# Reshaping a minibinder interface on EF-hand domain family member D1

The binder covers a largely hydrophobic surface of EF-hand domain family member D1. Several target helices line it with phenylalanine, leucine and methionine, while charged side chains and a loop with exposed backbone lie alongside.

Target sequence: TGGLQYDAGRDGFIDLMELKLMMEKLGAPQTHLGLKSMIKEVDEDFDGKLSFREFLLIFHKAAAGELQEDSGLMALAKLSEIDVALEGVRGAKDFFEAKAQALSSASKFEAELKAEQDERKREEEERKLRQAAFKELKATFST

Starting binder sequence: PSNEEIIEDLELLLEGLEALGDENATAGDLIYAVIMLSQIVRPAGAEPRRIFRDFVERMAAERASNAENSRELKRAIREIIEALRQ

In silico complex, binder last:
């Protein structure tokens, strides 16, 4: 909402759509219900999202043998078994670089929009000052 | 794969994370990077795998922002590279 004073951006998490896209990029697409099950099983905060820390707990539990073999959590842990394709690591690098470029372009667009808004505000203030000056001048002549 | 080949893959991953920047990284970005890292280090020797395992255990034990997690992930990658060069 409008009050972003605390932790809204600090507790990064992945939601259902982000997990779906990640699984698809890794070559392991999942059904909507399967994804919901995966998030539900690790969701310590019961917010329907998965934090980086919660994801790492999946790895830790899988390594310790604490996950049920047919659970959504084991499916997440098995992501580490996906063979890196020819575009695997290079694909990840390209993805991160493309995301950085897109974010930079969006920031430039926002700066241009702000500059346009500031110019409109300046023009309106100048118009009001001219109107006030004309009104003042007009009043002087009437006396 | 040779140590040199593993280092090349690690450097590609690190370059991507550096270009993205700590403040832009989402949890999904970091998860993707961790999955890639786990696959890169799987054929590596015991020391790179130990460094990765220790990173996972340490980060799973503590709460941190995405930016802090991004910085720690990059540090772990650099430590693995250094270990492979020895």
């Amino acid at each position: 909402t409008g009050g972003l004073q605390y932790d809204a951006g600090r507790d990064g998490f992945i939601d259902l759509m982000e997990l779906k896209l990640m699984m698809e990029k890794l070559g392991a697409p999942q059904t909507h219900l399967g994804l919901k099950s995966m998030i539900k099983e690790v969701d310590e905060d019961f917010d329907g999202k998965l934090s980086f820390r919660e994801f790492l707990l999946i790895f830790h539990k899988a390594a310790a043998g604490e996950l049920q073999e047919d659970s959504g959590l084991m499916a997440l842990a098995k992501l580490s078994e996906i063979d890196v394709a020819l575009e695997g690591v290079r694909g990840a690098k390209d993805f991160f670089e493309a995301k950085a470029q897109a974010l930079s372009s969006a920031s430039k667009f926002e700066a241009e929009l702000k500059a346009e808004q500031d110019e409109r505000k300046r023009e309106e203030e100048e118009r009001k000052l001219r109107q006030a000056a004309f009104k003042e001048l007009k009043a002087t002549f009437s006396t | 794969p040779s140590n040199e080949e593993i280092i090349e893959d690690l450097e590609l991953l690190l370059e991507g994370l550096e270009a993205l920047g700590d403040e832009n990284a989402t949890a999904g970005d970091l998860i993707y990077a961790v999955i890639m890292l786990s696959q890169i280090v799987r054929p590596a020797g015991a020391e790179p795998r130990r460094i990765f395992r220790d990173f996972v255990e340490r980060m799973a034990a503590e709460r941190a922002s995405n930016a802090e997690n991004s910085r720690e992930l990059k540090r772990a990658i650099r430590e693995i590279i250094e270990a492979l060069r020895q």

The binder is an 86-residue helical miniprotein. Its second helix runs across target M22, L26, F52 and F55, its first lies against target V89, K93 and F96, and its third meets target L56 and H60. All structures and outcomes here come from computation, and none is measured. Each trial applies one or more swaps to the working design, the best binder so far.

## Trial 1: D9Y

Upon D9Y, the complex with the target is predicted to form more readily. In the first helix, aspartate touches only target V89, whereas tyrosine also reaches target V84 and L86. A broad ring probably suits this nonpolar patch better than a short, charged side chain. D9Y enters the working design.

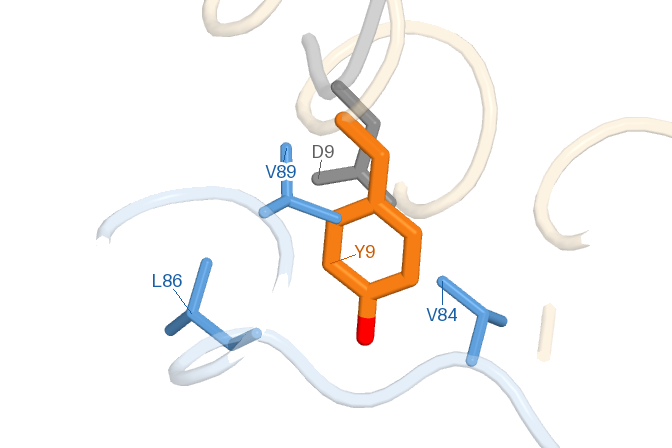
D9Y, with the old side chain in gray, the new one in orange, and target V84, L86 and V89 in blue. In every panel, a dashed line is a polar contact in that particular model; the text goes by what most predictions agree on, which may be fewer bonds.

## Trial 2: L12A/A19M

With L12A/A19M, predicted binding weakens sharply. Both sites are in the first helix. L12 rests on target V89 and K93, and alanine keeps only the lysine contact. M19 settles against target E97, which A19 merely grazes. Lost hydrophobic cover on target V89 is a plausible cause, but the swaps are not separated. Neither is kept.

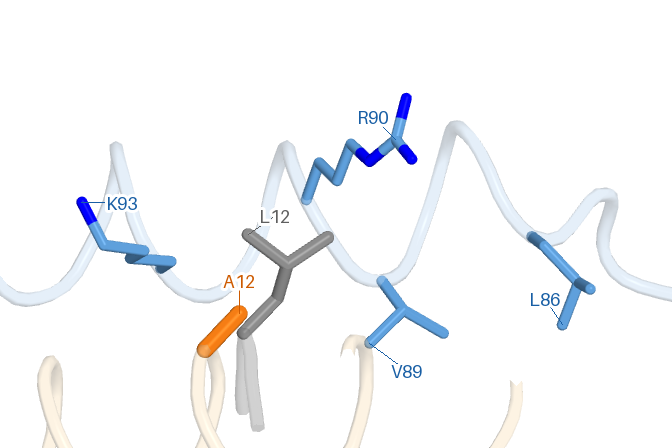
L12A beside target L86, V89, R90 and K93.

## Trial 3: E23L

Within the binder, the E23L change leaves predicted affinity about the same. This loop position makes no lasting target contact as either glutamate or leucine, which fits the indifference to losing its charge. The working design keeps E23.

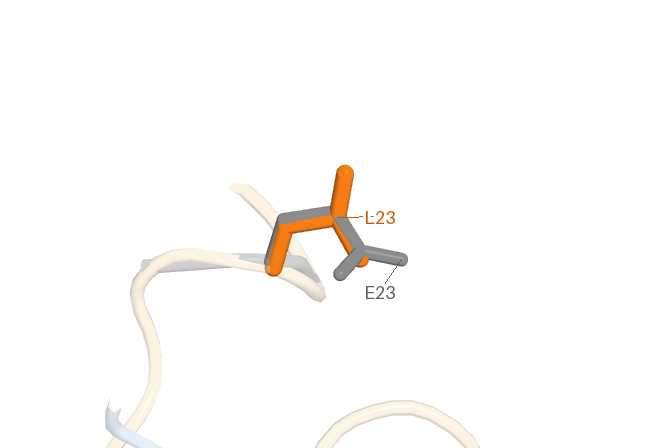
E23L, with no target residue near enough to be drawn.

## Trial 4: Q39R

Upon Q39R, the modelled complex forms about as readily. In the second helix, glutamine hydrogen-bonds to the backbone of target L79 and lies against target S80 and I82. Arginine retains these contacts and extends to target L26, adding packing and a backbone hydrogen bond. The extra reach brings no clear gain, and Q39 stays.

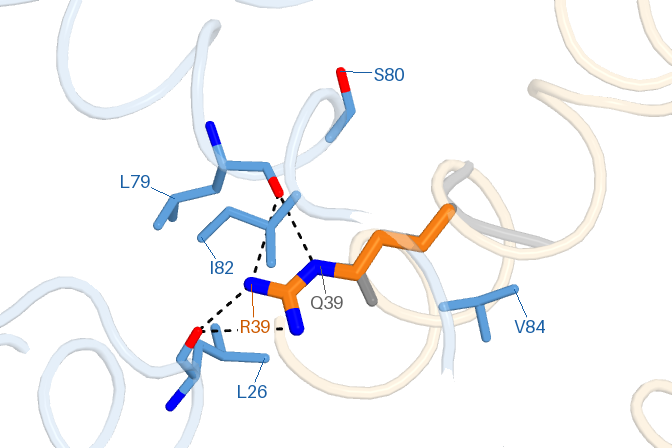
Q39R among target L26, L79, S80, I82 and V84.

## Trial 5: G28T/I31L

With G28T/I31L, computed binding holds steady. In the second helix, G28 only brushes target I14 and M22, while threonine hydrogen-bonds to target E18. L31 keeps the isoleucine's contacts with target I14, M22 and F55 but loses target F52, and some packing by binder V34, S38 and A60 disappears. Gains and losses may cancel. The pair is set aside.

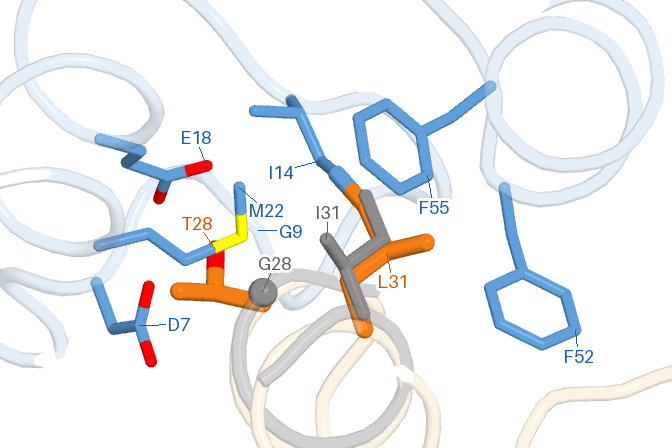
G28T/I31L near target I14, E18, M22, F52 and F55.

## Trial 6: L13Q/E62S

The L13Q/E62S change decreases the binder's predicted affinity. L13, in the first helix, lightly touches target V89, A92 and F96, and glutamine grazes only the valine. Loop position 62 stays marginally in reach of target R53, and binder E15 gains a salt bridge to target K93. These contacts do not readily explain the decline. Both swaps are dropped.

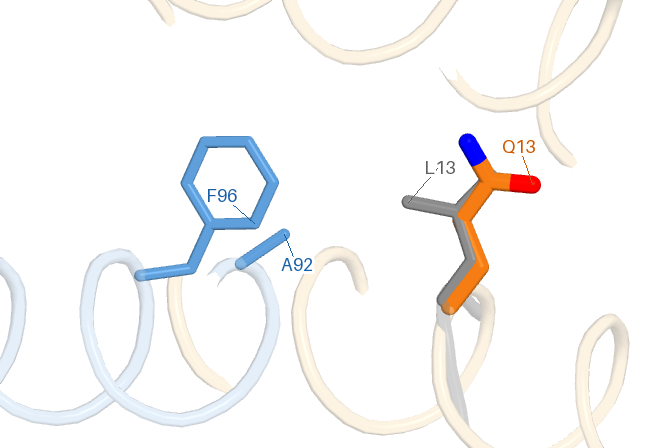
L13Q beside target A92 and F96.

## Trial 7: Y32M/V34Q

Upon Y32M/V34Q, the complex is predicted to form far less readily. From the second helix, Y32 spans target M22, K25, L26, A92, F95 and F96, and methionine retains only the phenylalanines. Q34 keeps the valine's contacts with target F52, F55 and L56 but loses target F59. Both the missing ring and a polar amide among hydrophobic groups could contribute. The working design is unchanged.

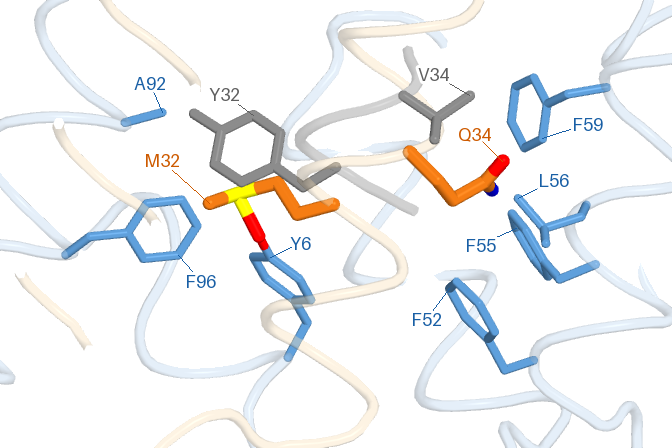
Y32M/V34Q with target F52, F55, L56, F59, A92 and F96.

## Trial 8: Q39W

With Q39W, modelled binding weakens. Tryptophan gives up the hydrogen bond to the target L79 backbone and the contacts with target S80 and I82. It lies instead on target V84 and V89, while binder Y9 loses its contact with that V84. The rigid ring seems to fit the glutamine's site poorly and may crowd the tyrosine. The swap is discarded.

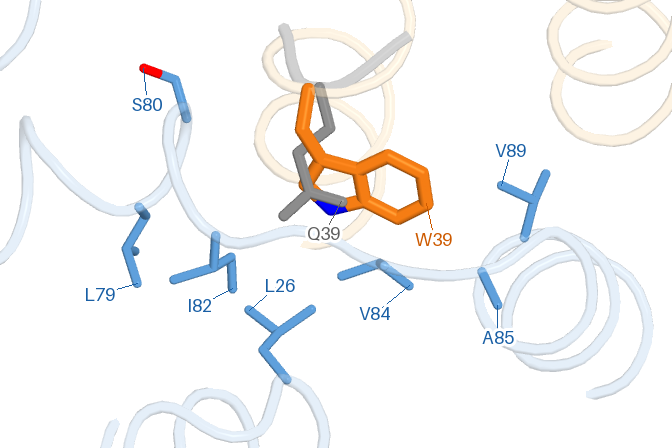
Q39W among target L79, S80, I82, V84 and V89.

## Trial 9: F55M

Within the binder, F55M makes little difference to expected affinity. This third-helix phenylalanine only skims target F52, and methionine has no persistent target contact. Binder M59 picks up target F52 as binder A60 loses target L57. The position looks peripheral to the interface, and it remains phenylalanine.

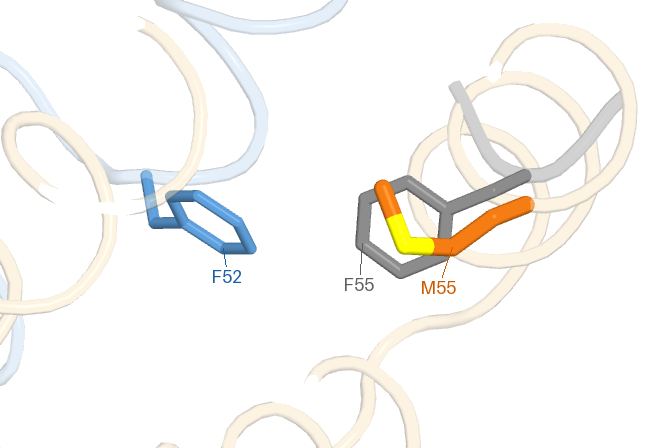
Binder F55M beside target F52.

## Trial 10: A33G

Upon A33G, the computed complex forms about as readily. The alanine methyl group in the second helix sits against target F96, which glycine hardly reaches. That small contact appears dispensable, perhaps because other binder residues also cover the ring. A33 stays.

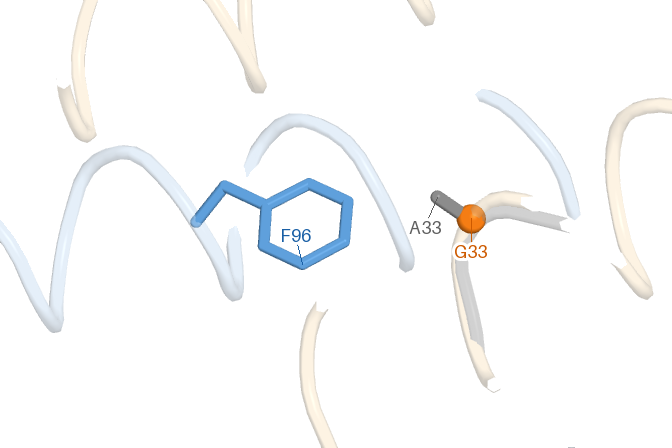
A33G next to target F96.

## Trial 11: E23L/Q39R

With E23L/Q39R, predicted binding improves. Position 23 still has no lasting target contact. R39 preserves the glutamine's hydrogen bond to the target L79 backbone, adds one to the target L26 backbone, and extends its packing from target S80 and I82 to L26 and V84. Binder S38 loses touch with target S80.

Each swap alone is neutral on this same background, so the gain belongs to the pair, and the contacts do not show why. Both join D9Y in the working design.

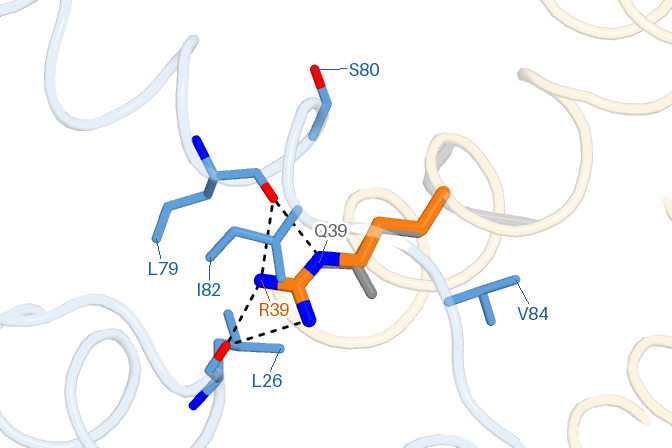
Q39R with target L26, L79, S80, I82 and V84.

## Trial 12: L20V/Y32E

The L20V/Y32E change greatly decreases the binder's computed affinity. E32 forms a salt bridge with target K25 but abandons the rest of the tyrosine's broad footprint. In the first helix, V20 keeps the leucine's contact with target F96 and loses target K99. Binder L17 also slips off target F96. The charge pair probably cannot repay the lost packing, though neither swap is isolated. Neither is carried forward.

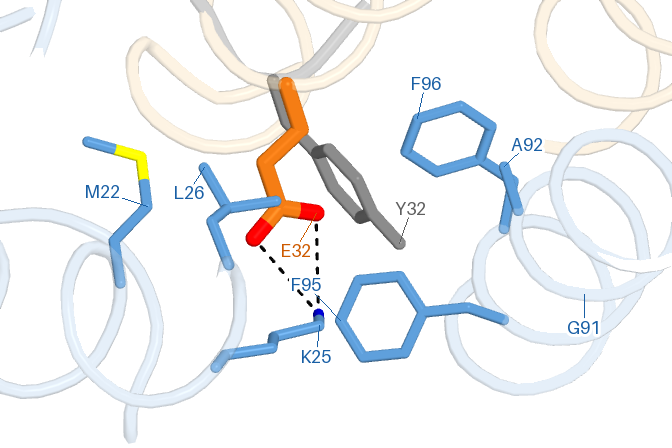
Y32E among target M22, K25, L26, A92, F95 and F96.

## Trial 13: E15D/A60Y

Upon E15D/A60Y, the complex is expected to form less readily. The shorter D15, in the first helix, still touches target K93 but loses the salt bridge to it. In the third helix, Y60 keeps the alanine's contacts and adds packing against target R53 and H60, while binder V34 loses target L56. The broken charge pair or the added bulk could be responsible. The working design stands.

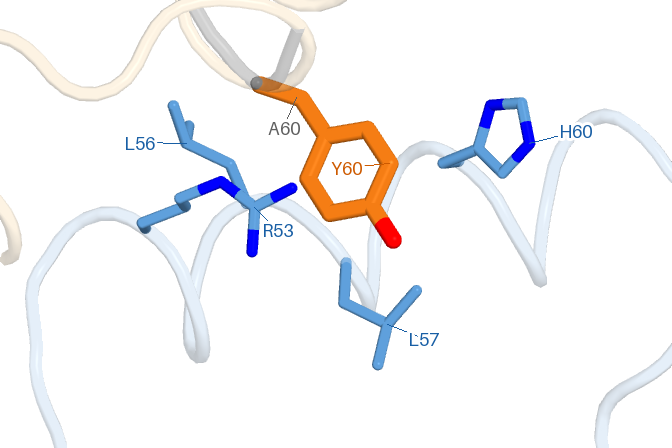
A60Y against target R53, L56, L57 and H60.

## Trial 14: D29N/R39P

With D29N/R39P, modelled binding weakens greatly. Neutral N29 loses the aspartate's salt bridge to target K99 and now only grazes target F96. P39 retains just target V84, with no hydrogen bonds to the target backbone, and binder R42 lets go of target E81. Proline may also distort the second helix, which carries both swaps. Their shares of the loss are unknown, and both are dropped.

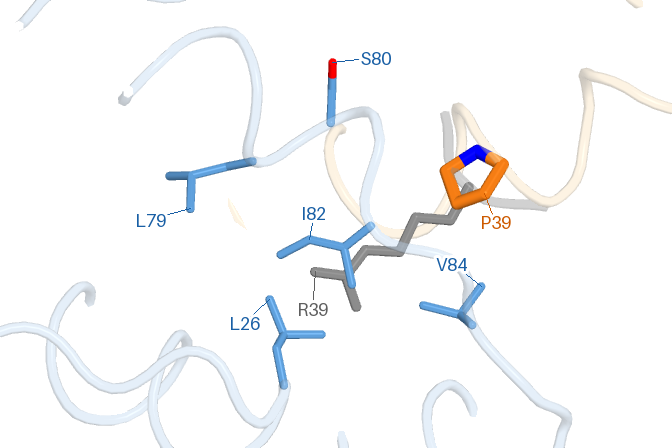
R39P near target L26, L79, S80, I82 and V84.

## Trial 15: I31M

Within the binder, the I31M change decreases predicted affinity. Methionine meets the same target residues as isoleucine: I14, M22, F52 and F55. Elsewhere, binder F52 loses contact with target F59. The local contacts offer no explanation, but since leucine is tolerated alongside G28T, a branched side chain may fit better than a more flexible, unbranched one. I31 stays.

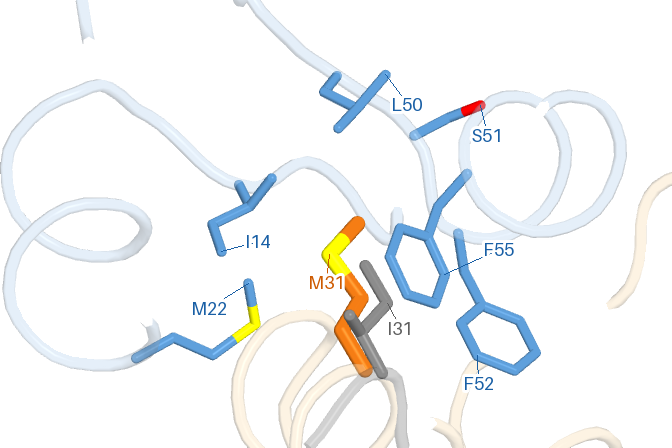
I31M among target I14, M22, F52 and F55.

## Trial 16: R39S

Upon R39S, the modelled complex forms less readily. Serine hydrogen-bonds to the target backbone at I82 and V84 in place of L26 and L79, and it packs only against target V84. Binder Y9 loses that valine, and binder M36 shifts from target L26 toward V84 and A92. A short polar group apparently cannot replace the arginine's reach. R39 is retained.

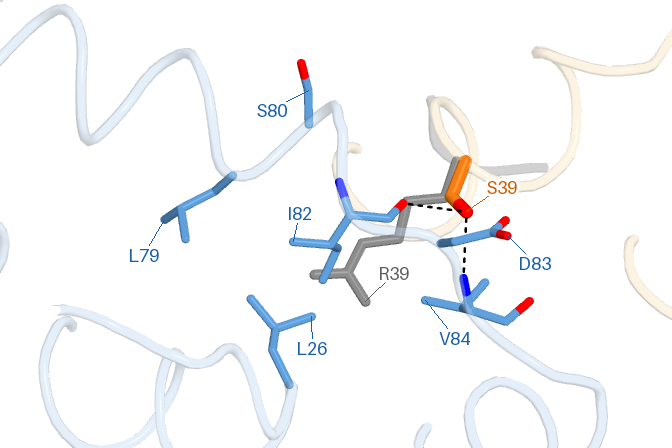
R39S with target L26, L79, S80, I82, D83 and V84.

## Trial 17: Y32Q/R42Y

With Y32Q/R42Y, computed binding falls steeply. Of the tyrosine's partners, Q32 keeps only target M22. Farther along the second helix, Y42 still touches target E81 but loses the arginine's salt bridge to target D83 and its hydrogen bonds to the backbone of target S80 and E81. Either loss could be costly, and the pair is discarded.

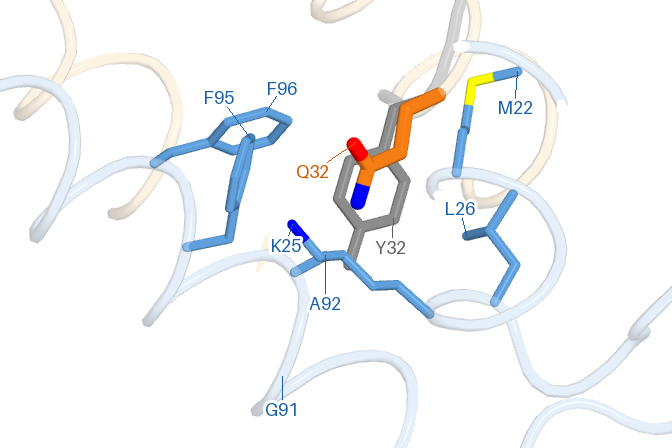
Y32Q among target M22, K25, L26, A92, F95 and F96.

## Trial 18: N66W

The N66W change does not appreciably alter the binder's predicted affinity. In the fourth helix, asparagine brushes target G12, and tryptophan makes only glancing contact with target G9 and G12. The large ring seems to find little surface to bury. The working design keeps N66.

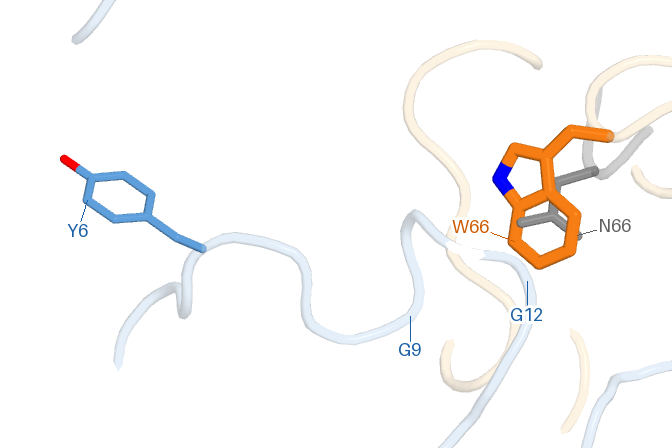
N66W near target Y6, G9 and G12.

## Trial 19: R39Y

Upon R39Y, the complex is predicted to form far less readily. Tyrosine loses the hydrogen bonds to the backbone of target L26 and L79 and touches only target V84, which binder Y9 gives up. As with tryptophan, a ring here seems to miss the backbone sites and compete with Y9. R39 stays.

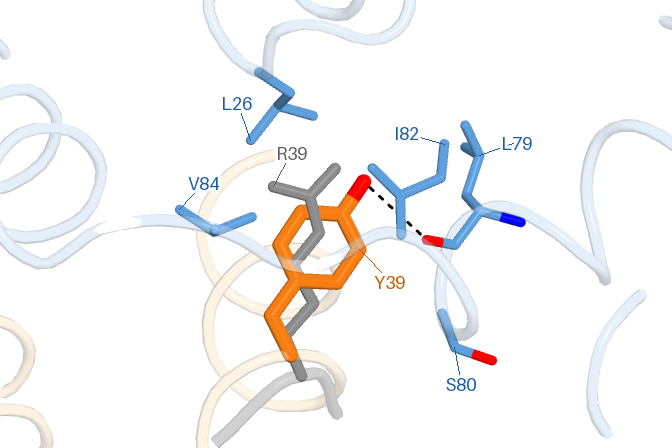
R39Y beside target L26, L79, S80, I82 and V84.

## The final design

The best design carries D9Y/E23L/Q39R. It is predicted to bind far better than the starting binder, and its interface is modelled with confidence.

Final binder sequence: PSNEEIIEYLELLLEGLEALGDLNATAGDLIYAVIMLSRIVRPAGAEPRRIFRDFVERMAAERASNAENSRELKRAIREIIEALRQ

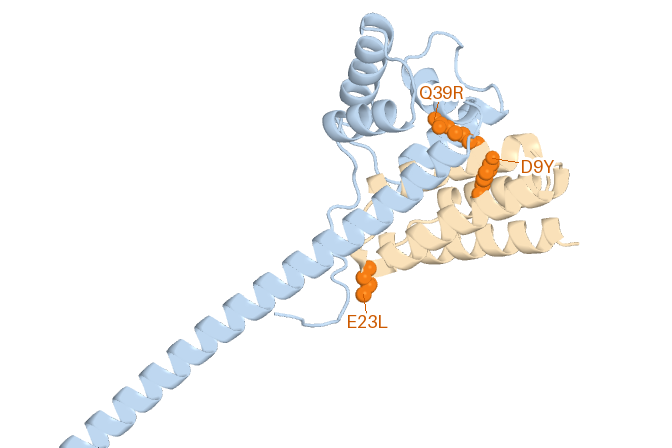
The whole final complex, with the target in pale blue, the binder in pale orange, and the D9Y/E23L/Q39R side chains as orange spheres.

## What this target wants from a binder

The predictions favor a hydrophobic second helix with polar anchors around it. Binder I31, V34, I35 and M36 cover the nonpolar surface, with a branched side chain apparently preferred at 31. Binder Y32 bridges the target helices bearing M22 and F96. Every design that replaces it fares far worse, although each also carries another swap.

At binder position 9, the predictions favor tyrosine over aspartate against target V84, L86 and V89, the only gain traced to a single swap. At binder position 39, they favor a long, flexible hydrogen-bond donor that reaches the target L79 backbone. Glutamine and arginine both serve, and arginine comes out ahead only together with binder L23.

Paired swaps suggest, less firmly, keeping binder L12 and L20 and the salt bridges from binder E15, D29 and R42 to target K93, K99 and D83, respectively. The swaps tried at binder positions 33, 55 and 66 make little difference.

Within the binder, the predictions argue against aromatic rings or serine at 39 and methionine at 31. With the caution due to paired swaps, they also disfavor proline at 39 and giving up the ring at 32.